# Reading a minibinder interface on 8-oxo-dGTP diphosphatase

The surface this binder covers is mostly loops and strand edges, where small nonpolar side chains sit among polar groups and exposed backbone. It belongs to an 8-oxo-dGTP diphosphatase from Betaproteobacteria, and the design is a helical minibinder of 70 residues.

Target sequence: MSERQPVDVAVGVLIDADDRFLLTSRPEGKVYAGHWEFPGGKLEAGESVEQALRRELHEELGITIGPAVPWKVEIVDYPHARVRLHFCKVLHWQGAFEMRERQQMAWQTLPVQVGPVLPGTVPVLGWLAAERGFTGATH

Starting binder: QDPFGGDLAAFDRYFEQLYEVVLAARAQVQKNPMTRAERRAWMARKARELGIDIDVDHALRTFERAFPNQ

Predicted complex (target, then binder):
């Protein structure tokens, strides 16, 4: 039997020069409005992960990113879709942040000060905690 | 602050070249671990081989930000 083909999603972990990472909230009118996540979106046909992330972050945040650094890949089975999440670190960008989809943004360290966070955000916070030697609750 | 003055082409050229060296160094470290000094020397040689004019210390710092030790 063949497995469901996953939907590919690019997720940007933007990290500034002070090692803060960017979370954005889901805007009013969306599922999980007010919940915080790392920005990103689905790949379109023919896109690489970096191309998708560049397009999505420009659309959502108004910035033009430099190269995306592949970091983690996770496959998650939801009842209605299998999703392959491509987490990339983004360390350089040009332009001013503009919340083009009426979201909020917040630069964070561990523990995260904004909430609630989406369940899908929690593993990423764990990976950041491991890299940074952080041992407390991440959120 | 924008050292490229909003010039997206200059931004893209610089970081494409910087990351070519950084990611090549990552692949090399994964095969053969290197000290920080060895990595800097390796990056300098790699940039020269590729004909890339980059700030090698910036590439080293970018590597460290992207791939911190556990």
């Amino acid at each position: 039997m063949s497995e469901r083909q996953p939907v590919d999603v690019a997720v940007g972990v933007l990290i500034d020069a002070d090692d803060r990472f960017l979370l954005t909230s889901r805007p009013e009118g969306k599922v999980y409005a007010g919940h915080w996540e790392f920005p990103g979106g689905k790949l379109e046909a023919g896109e690489s992960v970096e191309q998708a992330l560049r397009r999505e972050l420009h659309e959502e945040l108004g910035i033009t990113i430099g190269p995306a650094v592949p970091w983690k890949v996770e496959i998650v089975d939801y009842p209605h879709a299998r999703v392959r999440l491509h987490f990339c670190k983004v360390l350089h960008w040009q332009g001013a942040f503009e919340m083009r989809e009426r979201q909020q943004m917040a630069w964070q360290t561990l523990p995260v000060q904004v909430g609630p966070v989406l369940p899908g955000t929690v593993p990423v916070l764990g990976w950041l905690a491991a890299e940074r030697g952080f041992t407390g609750a991440t959120h | 602050q924008d050292p490229f003055g909003g010039d997206l082409a200059a931004f893209d050229r610089y970081f494409e070249q910087l990351y070519e060296v950084v990611l090549a160094a990552r692949a090399q470290v994964q095969k053969n671990p290197m000290t920080r000094a060895e990595r800097r020397a390796w990056m300098a040689r790699k940039a020269r081989e590729l004909g890339i004019d980059i700030d090698v210390d910036h590439a080293l710092r970018t590597f460290e930000r992207a791939f911190p030790n556990q």

Every structure and effect described here is computed, with designs judged at their predicted interfaces, and none is measured. Each trial makes substitutions in the baseline, the best design so far, and is compared with it.

## Anchor points on the first and third helices

What happens with asparagine in place of the binder's Asp7 and histidine in place of its Arg65? Predicted affinity is far lower, and no reliable bound arrangement emerges. Asp7 only grazes the target's Gln94, but Arg65, on the third helix, hydrogen-bonds to the backbone of target Ile15, Asp16 and Leu91 and rests against Leu91. Histidine probably lacks the reach to do the same, though the two substitutions are not tested separately.

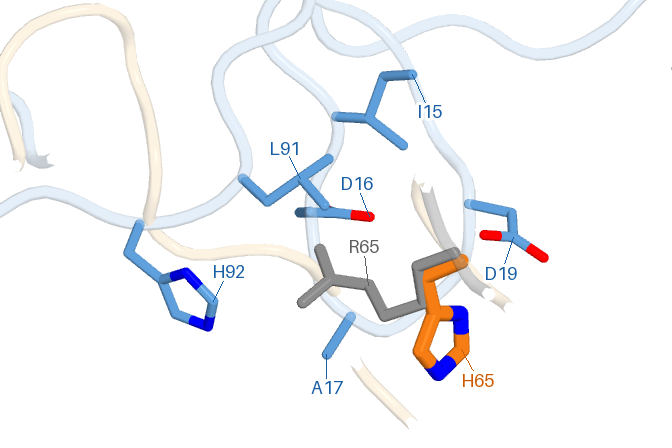
Histidine in place of Arg65, laid onto the earlier pose, with the old side chain gray, the new one orange, and target residues including Ile15, Asp16 and Leu91 blue. In every panel, a dashed line is a polar contact in that particular model; the text goes by what most predictions agree on, which may be fewer bonds.

How does glutamate fare in place of Phe11, on the binder's first helix? It comes out far behind in the prediction. The phenyl ring lies against the target's Ile65, Gly66, His92, Trp93 and Gln94, while glutamate keeps only Gln94. The binder's Asp2 and Leu8 also lose contacts, and new ones from its Asp12 and Asn69 do not compensate. The site seems to favor a broad nonpolar face over a charge that prefers water.

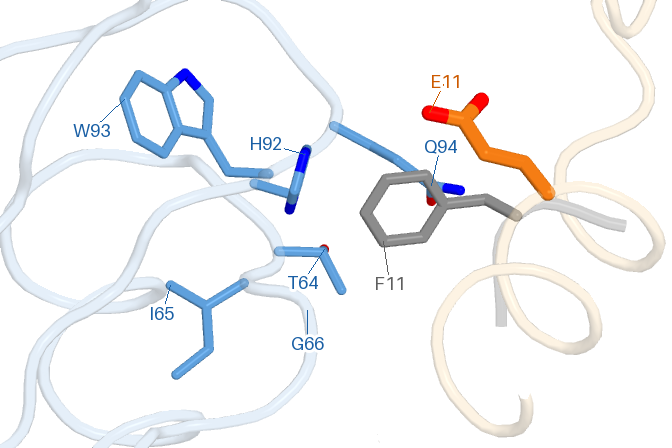
Glutamate in place of Phe11, near target Ile65, Gly66, His92, Trp93 and Gln94.

What about asparagine in place of Phe11, with glutamate in place of the binder's Ala66? The pair is expected to hurt badly, leaving the binder's placement uncertain. Asparagine is too small and polar to mimic the ring. Ala66, whose backbone hydrogen-bonds to the target's Lys89, gains a charge beside nonpolar target residues. Either could be responsible.

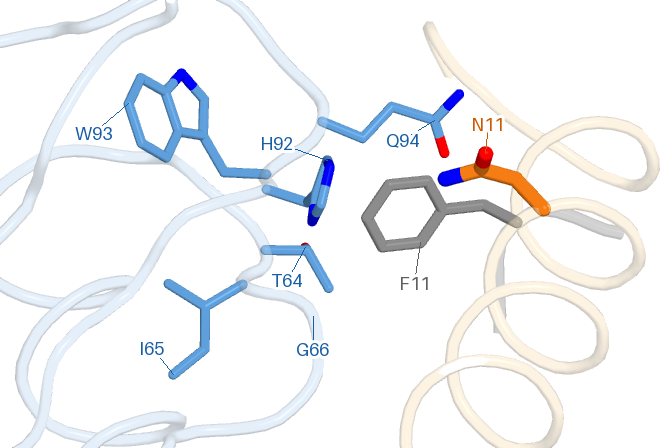
Asparagine in place of Phe11, laid onto the earlier pose near target Ile65, His92 and Trp93.

How does the binder respond to arginine in place of Ala66? Predicted affinity falls steeply, again without a dependable complex. Alanine sits close to the target's Lys89, so a long, positive side chain may be both crowded and repelled there.

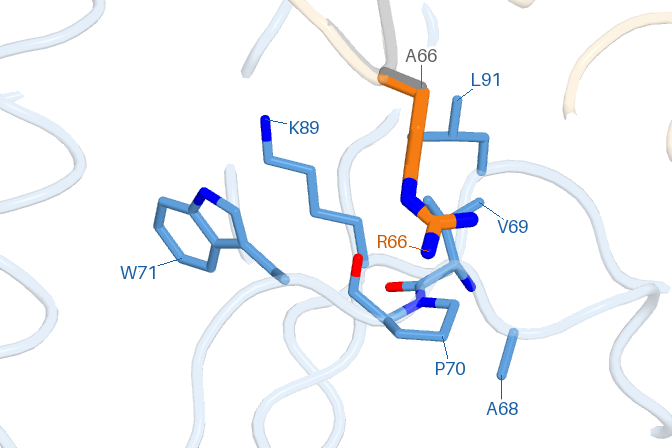
Arginine in place of Ala66, laid onto the earlier pose near target Val69, Lys89 and Leu91.

## Around the target's Pro67 and His92

What does arginine do in place of the binder's Glu16? It comes out ahead in the prediction, and this design becomes the baseline. Glutamate only brushes the target's Pro67, whereas arginine extends from the first helix to form a salt bridge with target Glu50. That attraction appears to outweigh the nearby positive charge of target Arg54.

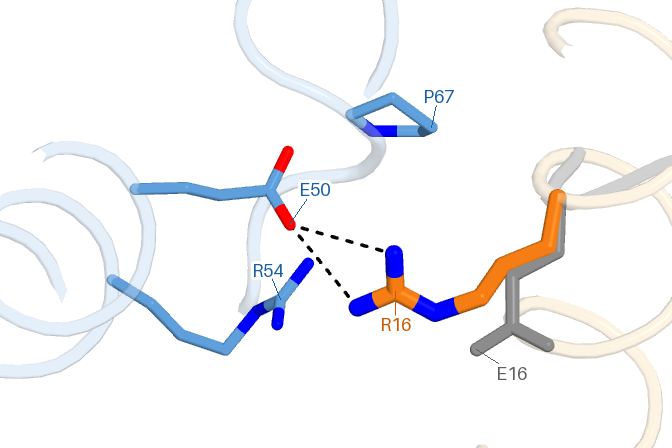
Arginine in place of Glu16, with target Glu50, Arg54 and Pro67.

Does it matter if asparagine stands in place of the binder's Gln1 and tyrosine in place of its Phe15? The prediction is about level, so the baseline stays. Neither residue at position 1 holds a lasting contact, and tyrosine lies against the target's Pro67 and His92 just as phenylalanine does. The added hydroxyl finds no evident partner.

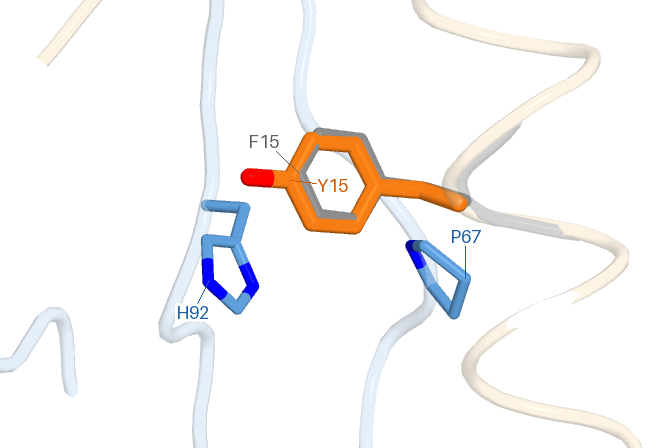
Tyrosine in place of Phe15, beside target Pro67 and His92.

What follows from proline in place of the binder's Gly5 and tyrosine in place of its Thr62? Predicted affinity is much lower. Proline, in the opening loop, just reaches the target's Gln94. Tyrosine extends threonine's contact with target His92 to Val69 and Leu91, but the binder's Tyr19 loses both its packing and its hydrogen bond with His92. The new ring may displace a useful neighbor, although proline could also strain the loop.

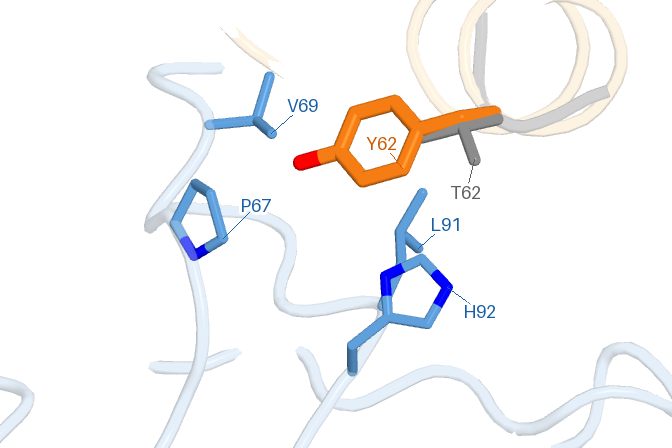
Tyrosine in place of Thr62, among target Pro67, Val69, Leu91 and His92.

How does the first helix respond to proline in place of Phe15? The design falls far behind, with no trustworthy predicted complex. The ring that covers the target's Pro67 and His92 is gone. Proline also lacks the backbone hydrogen that a helix needs, so it may distort the support for neighboring contacts.

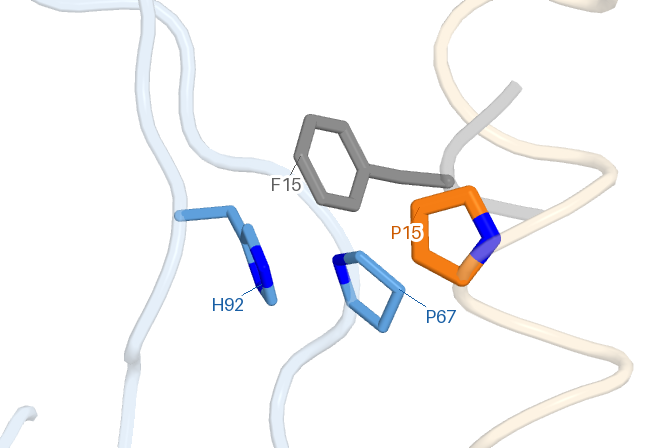
Proline in place of Phe15, with target Pro67 and His92.

## The chain ends and the first helix

What comes of tyrosine in place of the binder's Gln1 and glycine in place of its Ala66? Together they are expected to hurt greatly. The binder adopts a different pose, with the formerly idle position 1 against the target's Val7, Val9, Lys42 and Val83. Glycine loses alanine's contact with target Val69 and the backbone bond to Lys89. A loosened third helix or a competing aromatic contact could each contribute to the move.

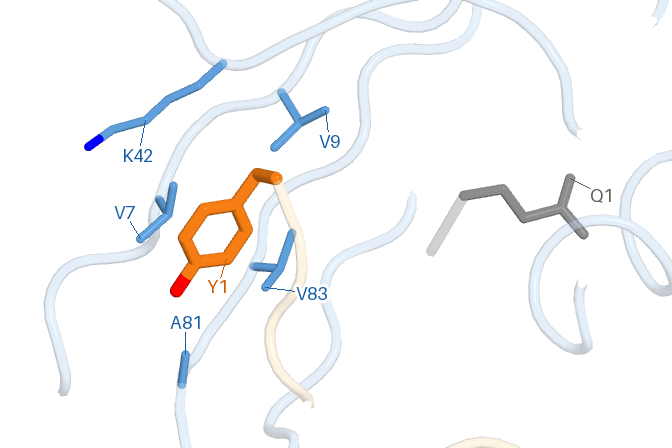
Tyrosine in place of Gln1, with the old binder laid onto the new pose near target Val7, Val9, Lys42 and Val83.

How do isoleucine in place of the binder's Tyr19 and methionine in place of its Asn69 perform? Predicted affinity is lower. Isoleucine still meets the target's Pro67 and Val69, but gives up tyrosine's packing and hydrogen bond with His92. Methionine drops a faint contact with target Glu131. A new salt bridge from the binder's Asp12 to target Arg54 may soften the loss.

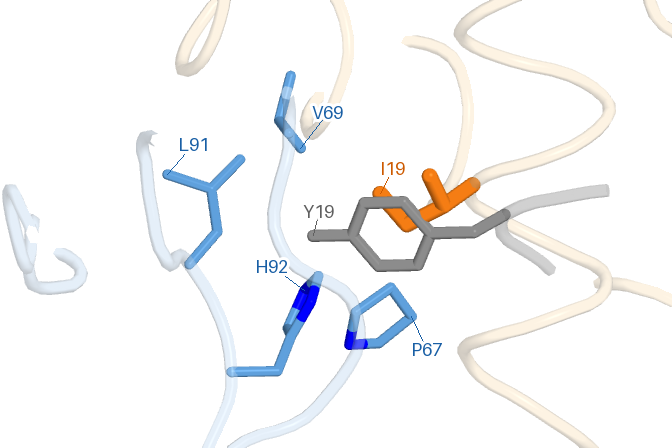
Isoleucine in place of Tyr19, near target Pro67, Val69 and His92.

What is the effect of glutamine in place of the binder's Asp7 and serine in place of its Phe11? The variant comes out far behind, and the prediction cannot place it with confidence. Asp7 offers only a glancing contact, while serine would leave the patch around the target's Ile65 and Trp93 largely uncovered. Losing the ring is the likelier cause, given the result with glutamate alone.

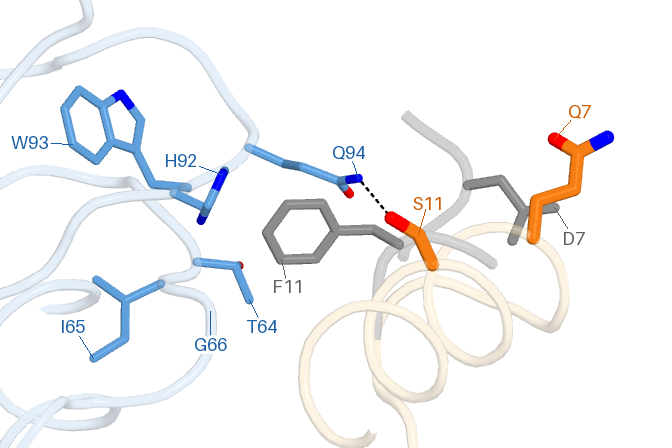
Serine in place of Phe11 and glutamine in place of Asp7, with target Thr64 to Gly66 and His92 to Gln94.

What if phenylalanine goes in place of both Leu8 and Tyr19 on the binder? Predicted affinity drops sharply. Phe8 keeps leucine's contact with the target's Thr64 and trades packing on Gln94 for a backbone hydrogen bond. Phe19 retains tyrosine's packing but has no hydroxyl to bond with target His92. That bond may matter, though the extra bulk at position 8 could share the blame.

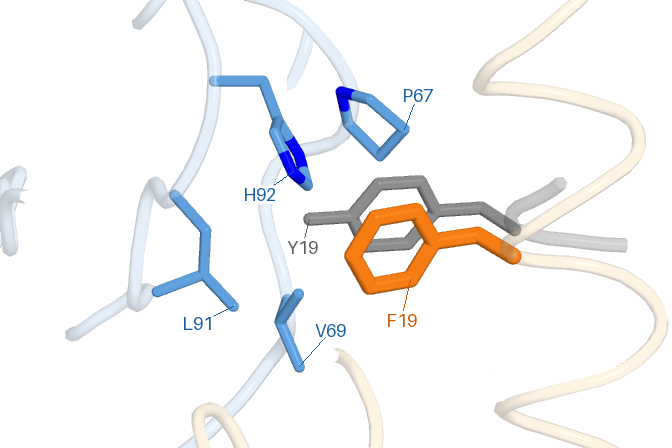
Phenylalanine in place of Tyr19, near target Pro67, Val69 and His92.

And histidine alone in place of Tyr19? This is expected to hurt a great deal. The shorter ring touches the target's Pro67 and His92, but loses Val69 and the hydrogen bond. Every replacement tried here lacks that bond, which suggests that tyrosine's reach and hydroxyl work together. The contacts do not fully explain why the isoleucine variant suffers less.

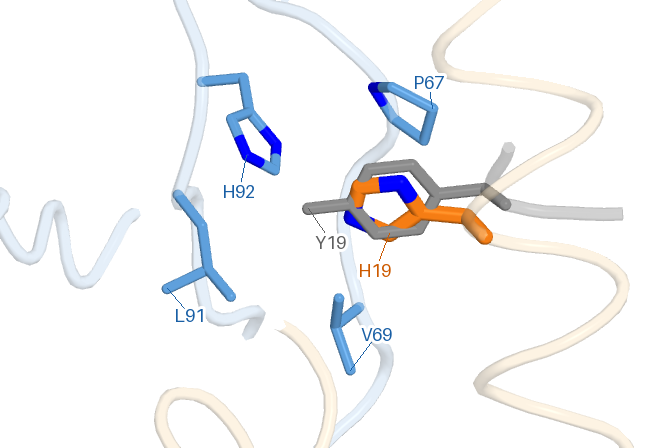
Histidine in place of Tyr19, near target Pro67, Val69 and His92.

## The central patch and its margins

What results from tyrosine in place of the binder's Phe15 and leucine in place of its Ala66? Predicted affinity is higher, and both substitutions join Arg16 in the baseline. Tyrosine keeps the same partners as phenylalanine. Leucine preserves the contact with target Val69 and the backbone bond to Lys89, while adding packing against Lys89 and Leu91. The binder's Arg16 is also no longer close to target Arg54.

Leucine is the likelier contributor, since the earlier variant with Tyr15 was level, but it is never tried alone. Its uncharged branches plausibly fill a space that glycine and alanine leave open and that charged residues suit poorly.

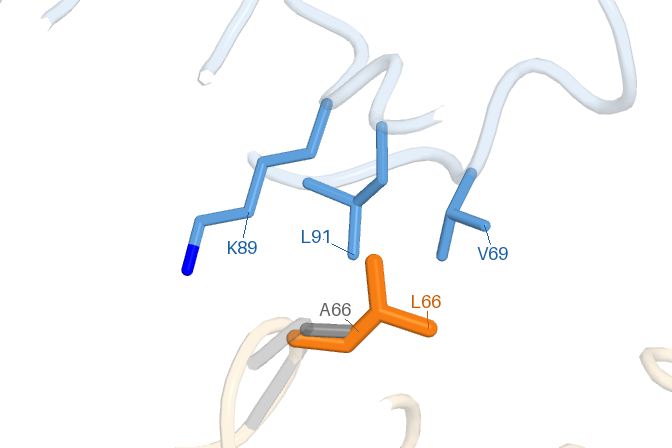
Leucine in place of Ala66, with target Val69, Lys89 and Leu91.

How does histidine compare in place of the binder's Tyr15? It comes out behind in the prediction. It still meets the target's Pro67 and His92, but the binder's Phe67 loses contact with target Val69. A smaller, more polar ring may seat the interface less snugly than tyrosine or phenylalanine.

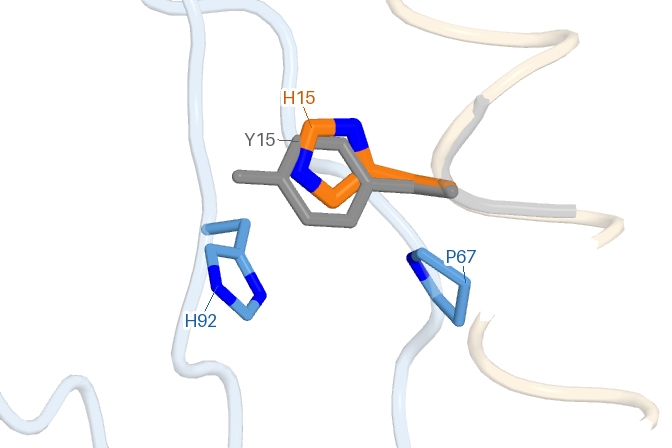
Histidine in place of Tyr15, beside target Pro67 and His92.

What does phenylalanine change in place of Trp42, on the binder's second helix? Predicted affinity is essentially unchanged, and the baseline keeps tryptophan. Neither ring makes steady contact with the target, so the interface has little reason to respond.

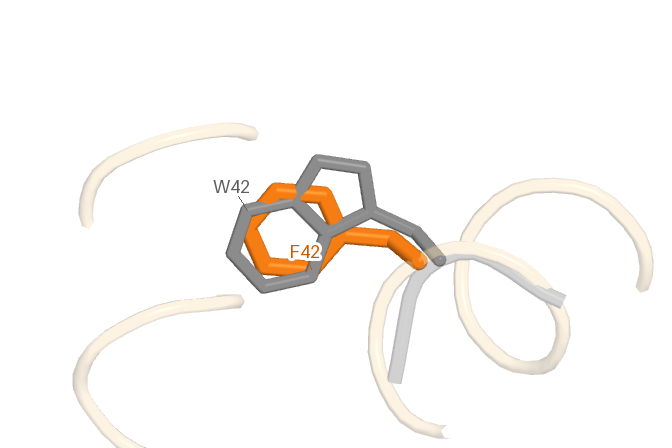
Phenylalanine in place of Trp42, with no target residue near enough to draw.

How about asparagine in place of the binder's Leu8? The two designs are roughly tied in the prediction, and leucine stays. Leucine lies against the target's Thr64 and Gln94, while asparagine only skims Gln94. That packing appears dispensable, although the earlier phenylalanine variant leaves tolerance for bulk in doubt.

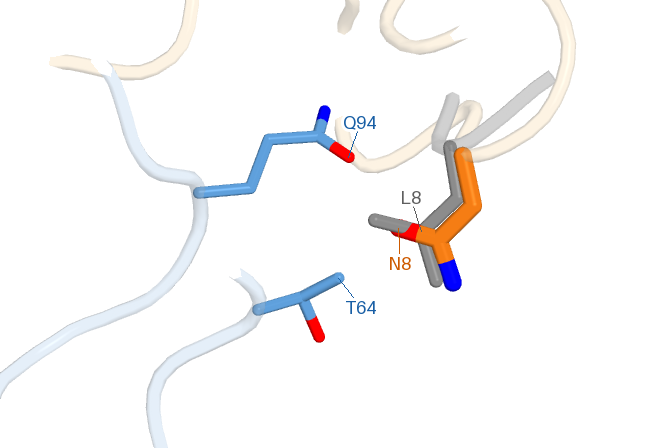
Asparagine in place of Leu8, near target Thr64 and Gln94.

## What this surface asks of a binder

The best design overall carries Tyr15, Arg16 and Leu66. It comes out far ahead of the start in the prediction, with a confidently modelled interface.

Final binder: QDPFGGDLAAFDRYYRQLYEVVLAARAQVQKNPMTRAERRAWMARKARELGIDIDVDHALRTFERLFPNQ

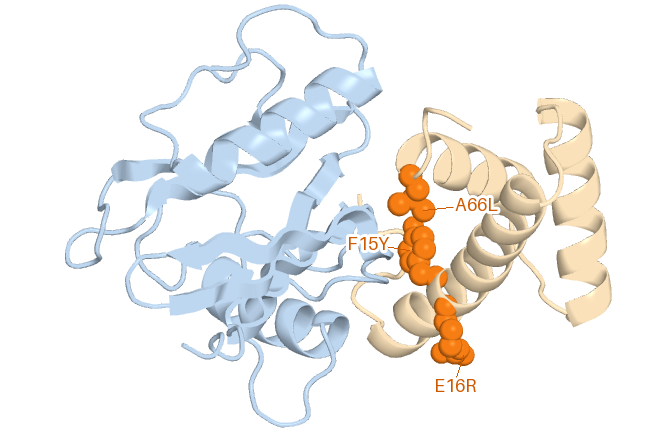
The whole final complex, with the target pale blue, the binder pale orange and the side chains that differ from the start as orange spheres.

The predictions favor a row of aromatic rings on the binder's first helix. Phe11 covers the patch around target Ile65 and Trp93, phenylalanine or tyrosine at position 15 lies against Pro67 and His92, and Tyr19 both packs and hydrogen-bonds at His92. Arginine is preferred to glutamate at position 16, within reach of target Glu50.

On the third helix, they favor keeping Arg65 for its bonds to the target's backbone, with leucine at position 66 against target Val69, Lys89 and Leu91. Binder positions 8 and 42 tolerate asparagine and phenylalanine, respectively.

The predictions argue against polar replacements for Phe11, proline or histidine at position 15, any of the tested replacements for Tyr19, and arginine at position 66. On the weaker evidence of paired substitutions, they also discourage histidine at 65, glutamate or glycine at 66, and a bulky ring at 62.